A surface that mixes acidic and basic side chains with exposed backbone and only a little hydrophobic area poses an awkward problem: a binder has to satisfy very different chemistries within a few ångströms. Such a patch, made of helices and their adjoining loops, was the site here, on a helicase associated domain-containing protein from Streptomycetaceae.

The target sequence was: MERARRRERARSSQWTTTWASNLAAARQYAERGGHLDVPRSHVETIDGTAHTLGIFIANQRARRAGLAPERVAELTALGMRWG

The binder, an antibody Fv, started as: VH: QVQLQESGPGLVKPSQTLSLTCTVSAYFTTSIYLDNWIRQHPGKGLEWIGYISSSGSTNYNPSLKSRVTISRDTSKNQFSLKLSSVTAADTAVYYCARLELSKRTLSWGQGTTLTVSS VL: DIQMTQSPSSLSASVGDRVTITCRASQNIGSVLAWYQQKPGKVPKPLIYSADYLQSGVPSRFSGSGSGTDFTLTISSLQPEDVATYFCHQRFDGRGTFGAGTKLELK

Numbering runs sequentially along each chain, and binder residues are marked VH or VL. All structures and binding effects described here were computed, and none was measured.

In the starting model, VH S53 and S55 hydrogen-bonded to target E31, while VH L101 lay against target A30, G34 and L78. VL covered the loops around target H35, P39 and R81.

With VH S31->T, the variant was predicted to match the starting design as a binder. The serine in CDR-H1 had hydrogen-bonded to the backbone of target A77. Threonine made no lasting contact, and neighboring VH I32 came away from target L78, so those interactions seemed to contribute little. The starting design remained the current lead.

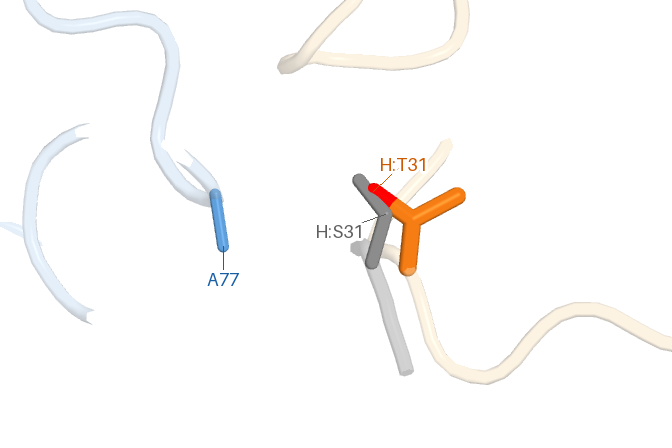
VH S31->T near target A77, with the old side chain in gray, the new one in orange and target residues in blue. These views use one predicted model apiece and draw its polar contacts as dashes; the text follows the consensus of the predictions, so the two can differ.

When VL G94->E was applied, predicted binding went down. The CDR-L3 glycine had only grazed target R32 and G33. Glutamate rested against target R32 without forming a salt bridge, and VL R91 gained a backbone hydrogen bond to target H35. These added contacts did not explain the decline.

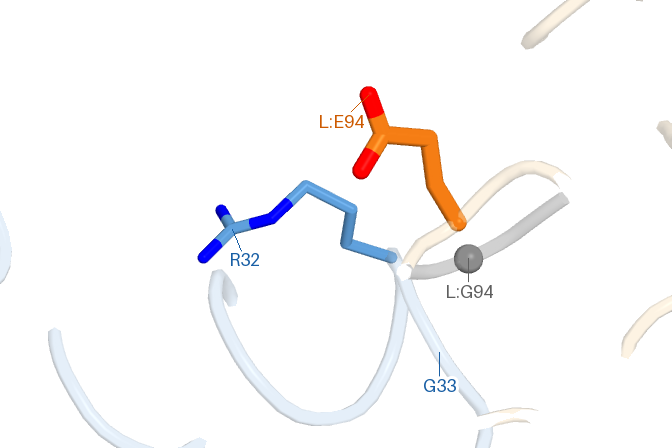
VL G94->E beside target R32 and G33.

After VL F92->L, the modelled affinity was about the same. Both side chains at this CDR-L3 position sat against target P39, suggesting that the proline could do without an aromatic partner. The current lead kept its phenylalanine.

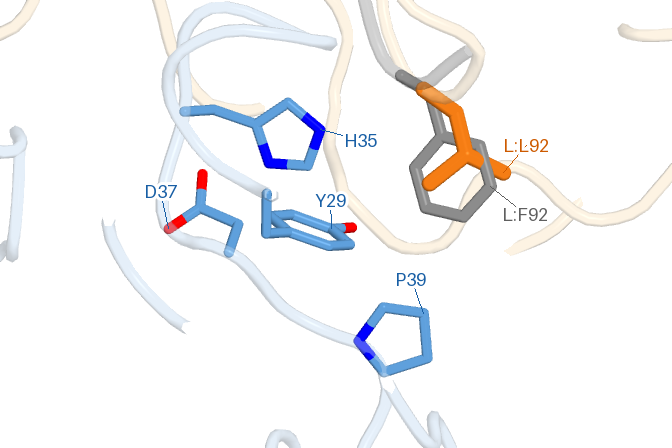
VL F92->L with target Y29, H35, D37 and P39.

The computed effect of VH S53->Y was unfavorable for binding. In CDR-H2, the serine's hydrogen bond to target E31 gave way to tyrosine bonds with the backbone of target A30 and E31. Meanwhile VH I32 lost target R27, and VH L34 and Y51 lost contacts with target E31. Making room for the rigid ring may have unsettled its neighbors.

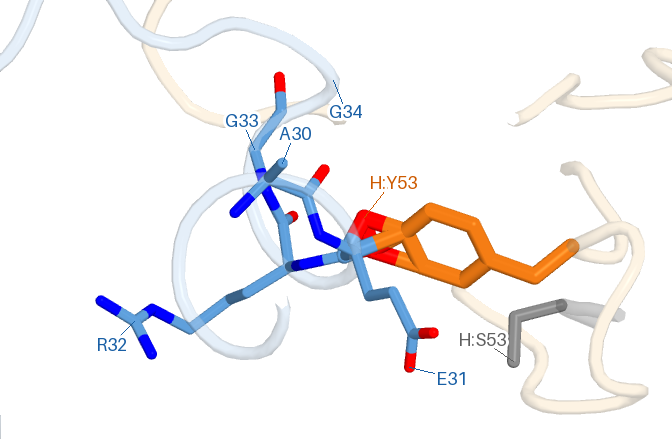
VH S53->Y along the target stretch from A30 to G34.

What VH S53->K / VH L101->E / VL V32->H did, basically, was reduce predicted binding sharply. The original residues had touched target E31, the target A30/G34/L78 patch and target H35, respectively. The variant could not be placed reliably, so its contacts were unknown. A carboxylate on the leucine's nonpolar patch was a plausible liability, though that change was never tested alone.

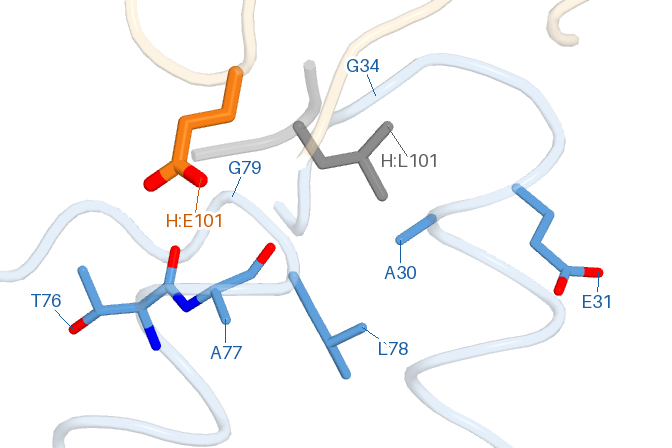
VH L101->E among target residues including A30, G34 and L78.

Against VH S53->F / VH R104->A / VL G94->R, the current lead was predicted to be by far the better binder. Phenylalanine could not reproduce the serine's hydrogen bond to target E31, nor alanine the arginine's bond to the backbone of target M80. The new VL arginine also added bulk and positive charge near target R32. With no dependable model of the complex, the blame could not be assigned.

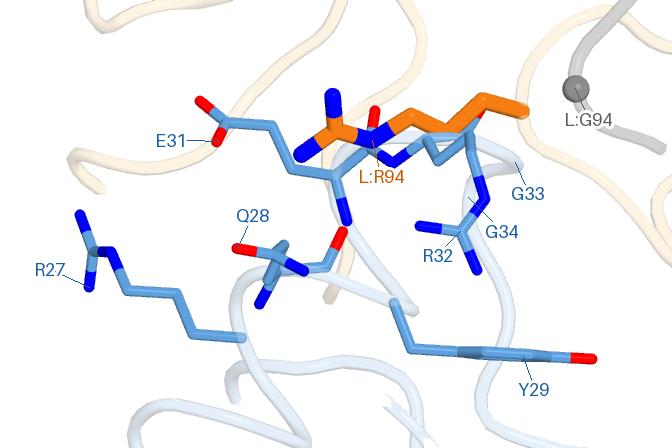
VL G94->R, with the variant laid onto the earlier design's pose, near target E31, R32 and G33.

With VH S53->T / VH S55->K / VL V32->G applied, expected binding went down steeply. Both serines that bonded to target E31 were replaced, along with the CDR-L1 valine that lay on target H35. No trustworthy binding arrangement emerged, perhaps because both chains gave up a foothold at once.

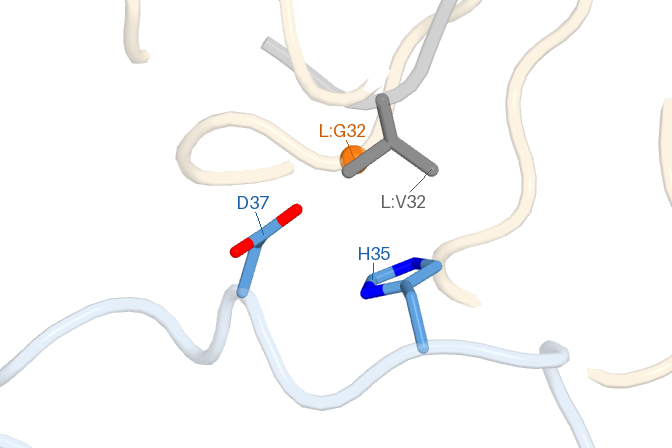
VL V32->G next to target H35 and D37.

After VH L34->Q / VH S53->R / VL G30->R, the predicted affinity was higher, and this variant became the current lead. VL G30 in CDR-L1 had made no stable contact. Arginine there lay along target D37, V38 and P39, forming a salt bridge with the aspartate and a hydrogen bond to its backbone, although it also approached the like-charged target R61. VL S31 gained a backbone hydrogen bond to target D37.

VH R53 traded the serine's bond to the target E31 side chain for bonds to the backbone of target E31 and R32, which VH Y51 gave up. Arginine is well suited to the carbonyls left exposed at a helix end. VH Q34 only brushed the surface where leucine had leaned on target E31. The arginines looked like the main contributors, but this variant could not separate the three changes.

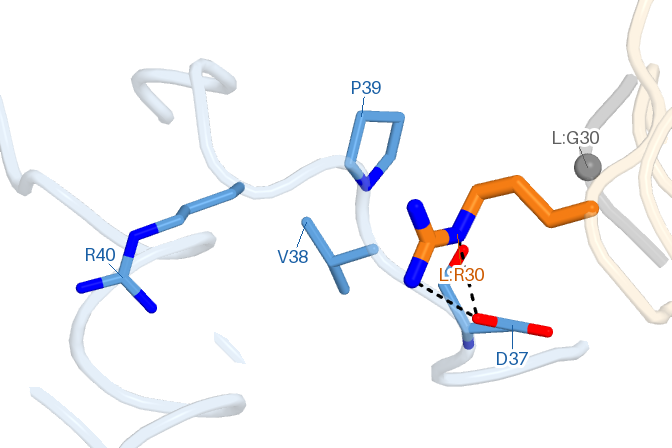
VL G30->R with target D37, V38, P39 and R40.

The modelled effect of VH S54->D was strongly unfavorable for binding. Neither residue at this CDR-H2 position kept in touch with the target. Next door, however, VH R53 left target R32 and the backbone of target E31, forming a salt bridge with that glutamate instead. The added acid apparently redirected the arginine away from a more useful arrangement.

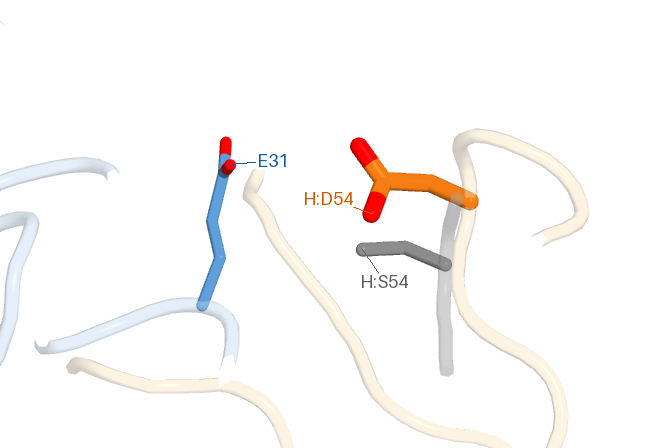
VH S54->D near target E31.

In essence, VH S55->K / VL R30->Y / VL V32->Q cut predicted binding severely. The lysine replaced a hydrogen bond to target E31 with a salt bridge, and the glutamine added hydrogen bonds to target H35 and D37, which valine had simply rested against. Tyrosine, though, kept only target P39 among the arginine's partners. Losing the charge pair with target D37 was a likely cost, though the other changes may have hurt too.

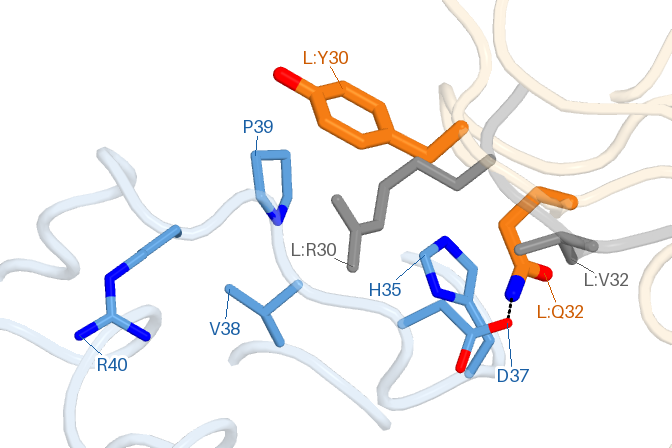
VL R30->Y / VL V32->Q with target H35 and the stretch from D37 to R40.

Compared with VH S55->G, the current lead remained the better binder in the predictions. Glycine removed the hydroxyl that bonded to target E31, and renewed contact between VH I32 and target L78 did not compensate. The missing bond or a more flexible CDR-H2 could have been responsible.

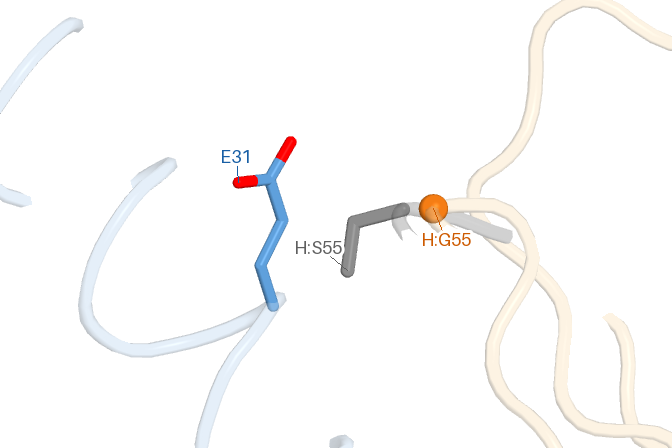
VH S55->G beside target E31.

When VH R53->G was applied, computed binding went down a long way. The arginine's packing and hydrogen bonds at target E31 and R32 shrank to a glancing touch on the glutamate. VH Q34 picked up bonds to the same stretch of backbone without rescuing the variant. This single change supported the idea that the arginine mattered in its own right.

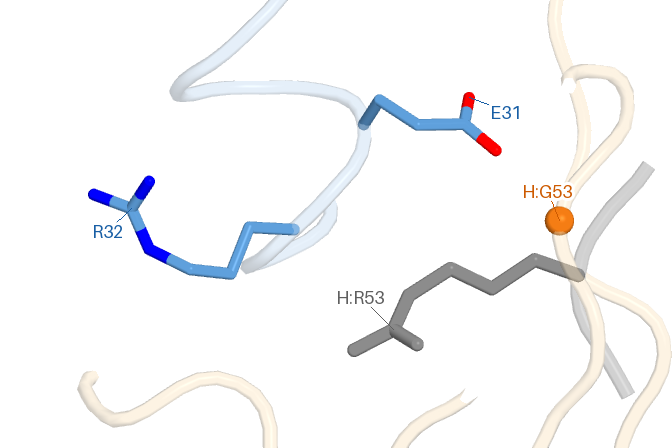
VH R53->G with target E31 and R32.

After VH I32->T / VH S55->G / VL S31->G, the expected affinity was much lower. Threonine still touched target E31 as isoleucine had, but the VH S55 bond to that glutamate disappeared. In CDR-L1, the backbone bond from VL S31 to target D37 was lost, and VL R30 let go of target V38 and the target D37 backbone. The glycines may have loosened both loops.

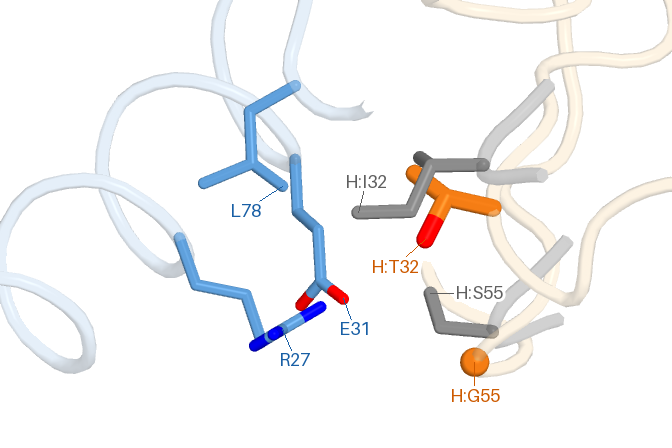
VH I32->T / VH S55->G with target R27, E31 and L78.

The predicted effect of VH I32->Y was favorable for binding, making this the current lead. Isoleucine in CDR-H1 had by now been touching only target E31. Tyrosine spanned target R27, E31, A77 and L78, and probably helped by laying a broad ring across both helices. VH R53 stopped packing against target E31 and VH S55 lost its hydrogen bond there, so that bond was apparently dispensable in this setting.

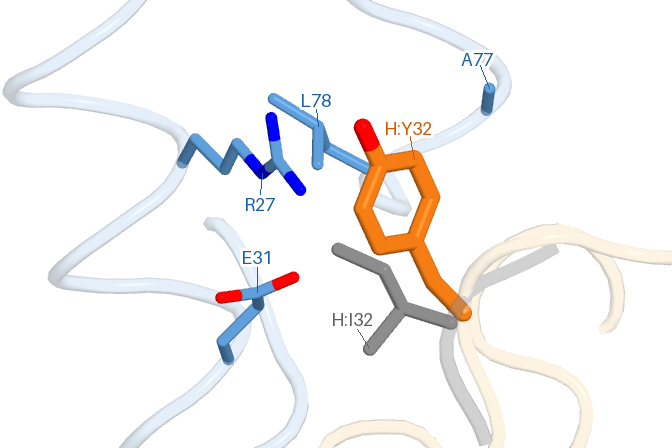
VH I32->Y among target R27, E31, A77 and L78.

What VL S50->K did was reduce modelled binding greatly. The CDR-L2 serine had only skimmed target R81. Lysine lay against it and formed a salt bridge with target D37, but came close to the positive target R61, while VL R30 lost its hold on the aspartate. The new charge seemed to compete for a partner that was already taken.

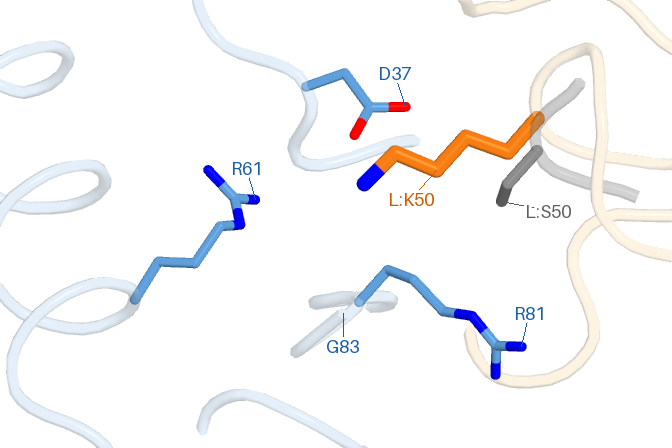
VL S50->K with target D37, R61, R81 and G83.

With VH R104->Q, the current lead was outperformed in predicted binding, and the variant took its place. The CDR-H3 arginine had hydrogen-bonded to the backbone of target M80. Glutamine bonded to the backbone of target G34 instead and settled against target H35 and G79. A shorter, neutral side chain may have fitted better between these loops.

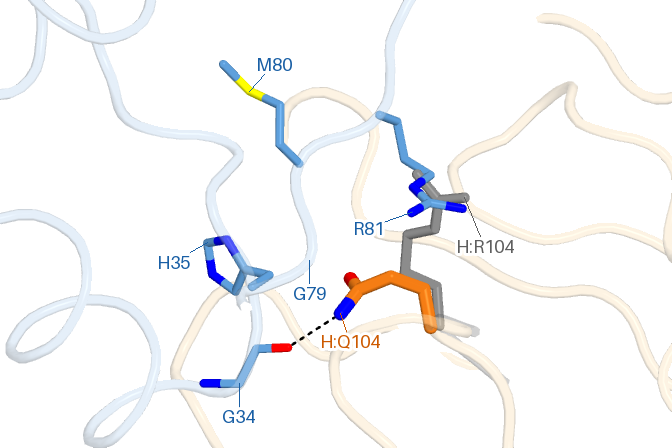
VH R104->Q with target G34, H35, G79, M80 and R81.

Once VH Y32->W / VL V32->W / VL F92->Y was applied, predicted binding fell heavily. VH W32 gained a backbone hydrogen bond with target A77 but lacked the tyrosine's contact with target E31. VL W32 kept the valine's partners and added a bond to target D37, while VL Y92 lost target P39. Elsewhere, VH R53 came off target R32 and VH L101 off target A30. The combined bulk may have displaced established contacts.

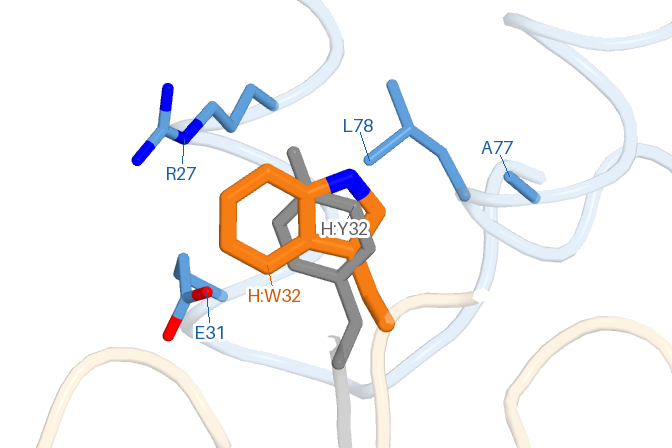
VH Y32->W beside target R27, E31, A77 and L78.

The best design overall carried VH I32->Y / VH L34->Q / VH S53->R / VH R104->Q / VL G30->R. It was predicted to bind far better than the start, with a confidently modelled interface.

Its sequence was: VH: QVQLQESGPGLVKPSQTLSLTCTVSAYFTTSYYQDNWIRQHPGKGLEWIGYIRSSGSTNYNPSLKSRVTISRDTSKNQFSLKLSSVTAADTAVYYCARLELSKQTLSWGQGTTLTVSS VL: DIQMTQSPSSLSASVGDRVTITCRASQNIRSVLAWYQQKPGKVPKPLIYSADYLQSGVPSRFSGSGSGTDFTLTISSLQPEDVATYFCHQRFDGRGTFGAGTKLELK

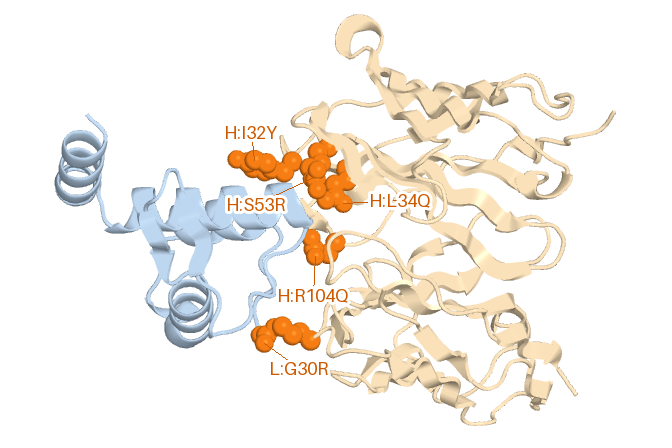
The whole final complex, with the target in pale blue, the binder in pale orange and side chains that differ from the start as orange spheres.

For this target, the predictions favored a tyrosine at VH 32 to span the helices, an arginine at VH 53 to engage the backbone of target E31 and R32, and a neutral glutamine at VH 104 between the loops. The best models also kept a hydrophobic leucine at VH 101 on target A30, G34 and L78, and an arginine at VL 30 paired with target D37, supported by VL S31 and a compact VL V32. Phenylalanine and leucine looked equally suitable at VL 92 against target P39 in the starting design, and VL Y49 and Y53 covered target R81 in the final one.

The predictions disfavored acids at VH 54 and VL 94, glycine at VH 53 or VH 55, tyrosine at VH 53, a lysine at VL 50 competing for target D37, and several bulkier aromatics introduced together. New salt bridges and hydrogen bonds did not pay off in the models when they came at the expense of the hold that VH R53 had on target R32 or VL R30 had on target D37.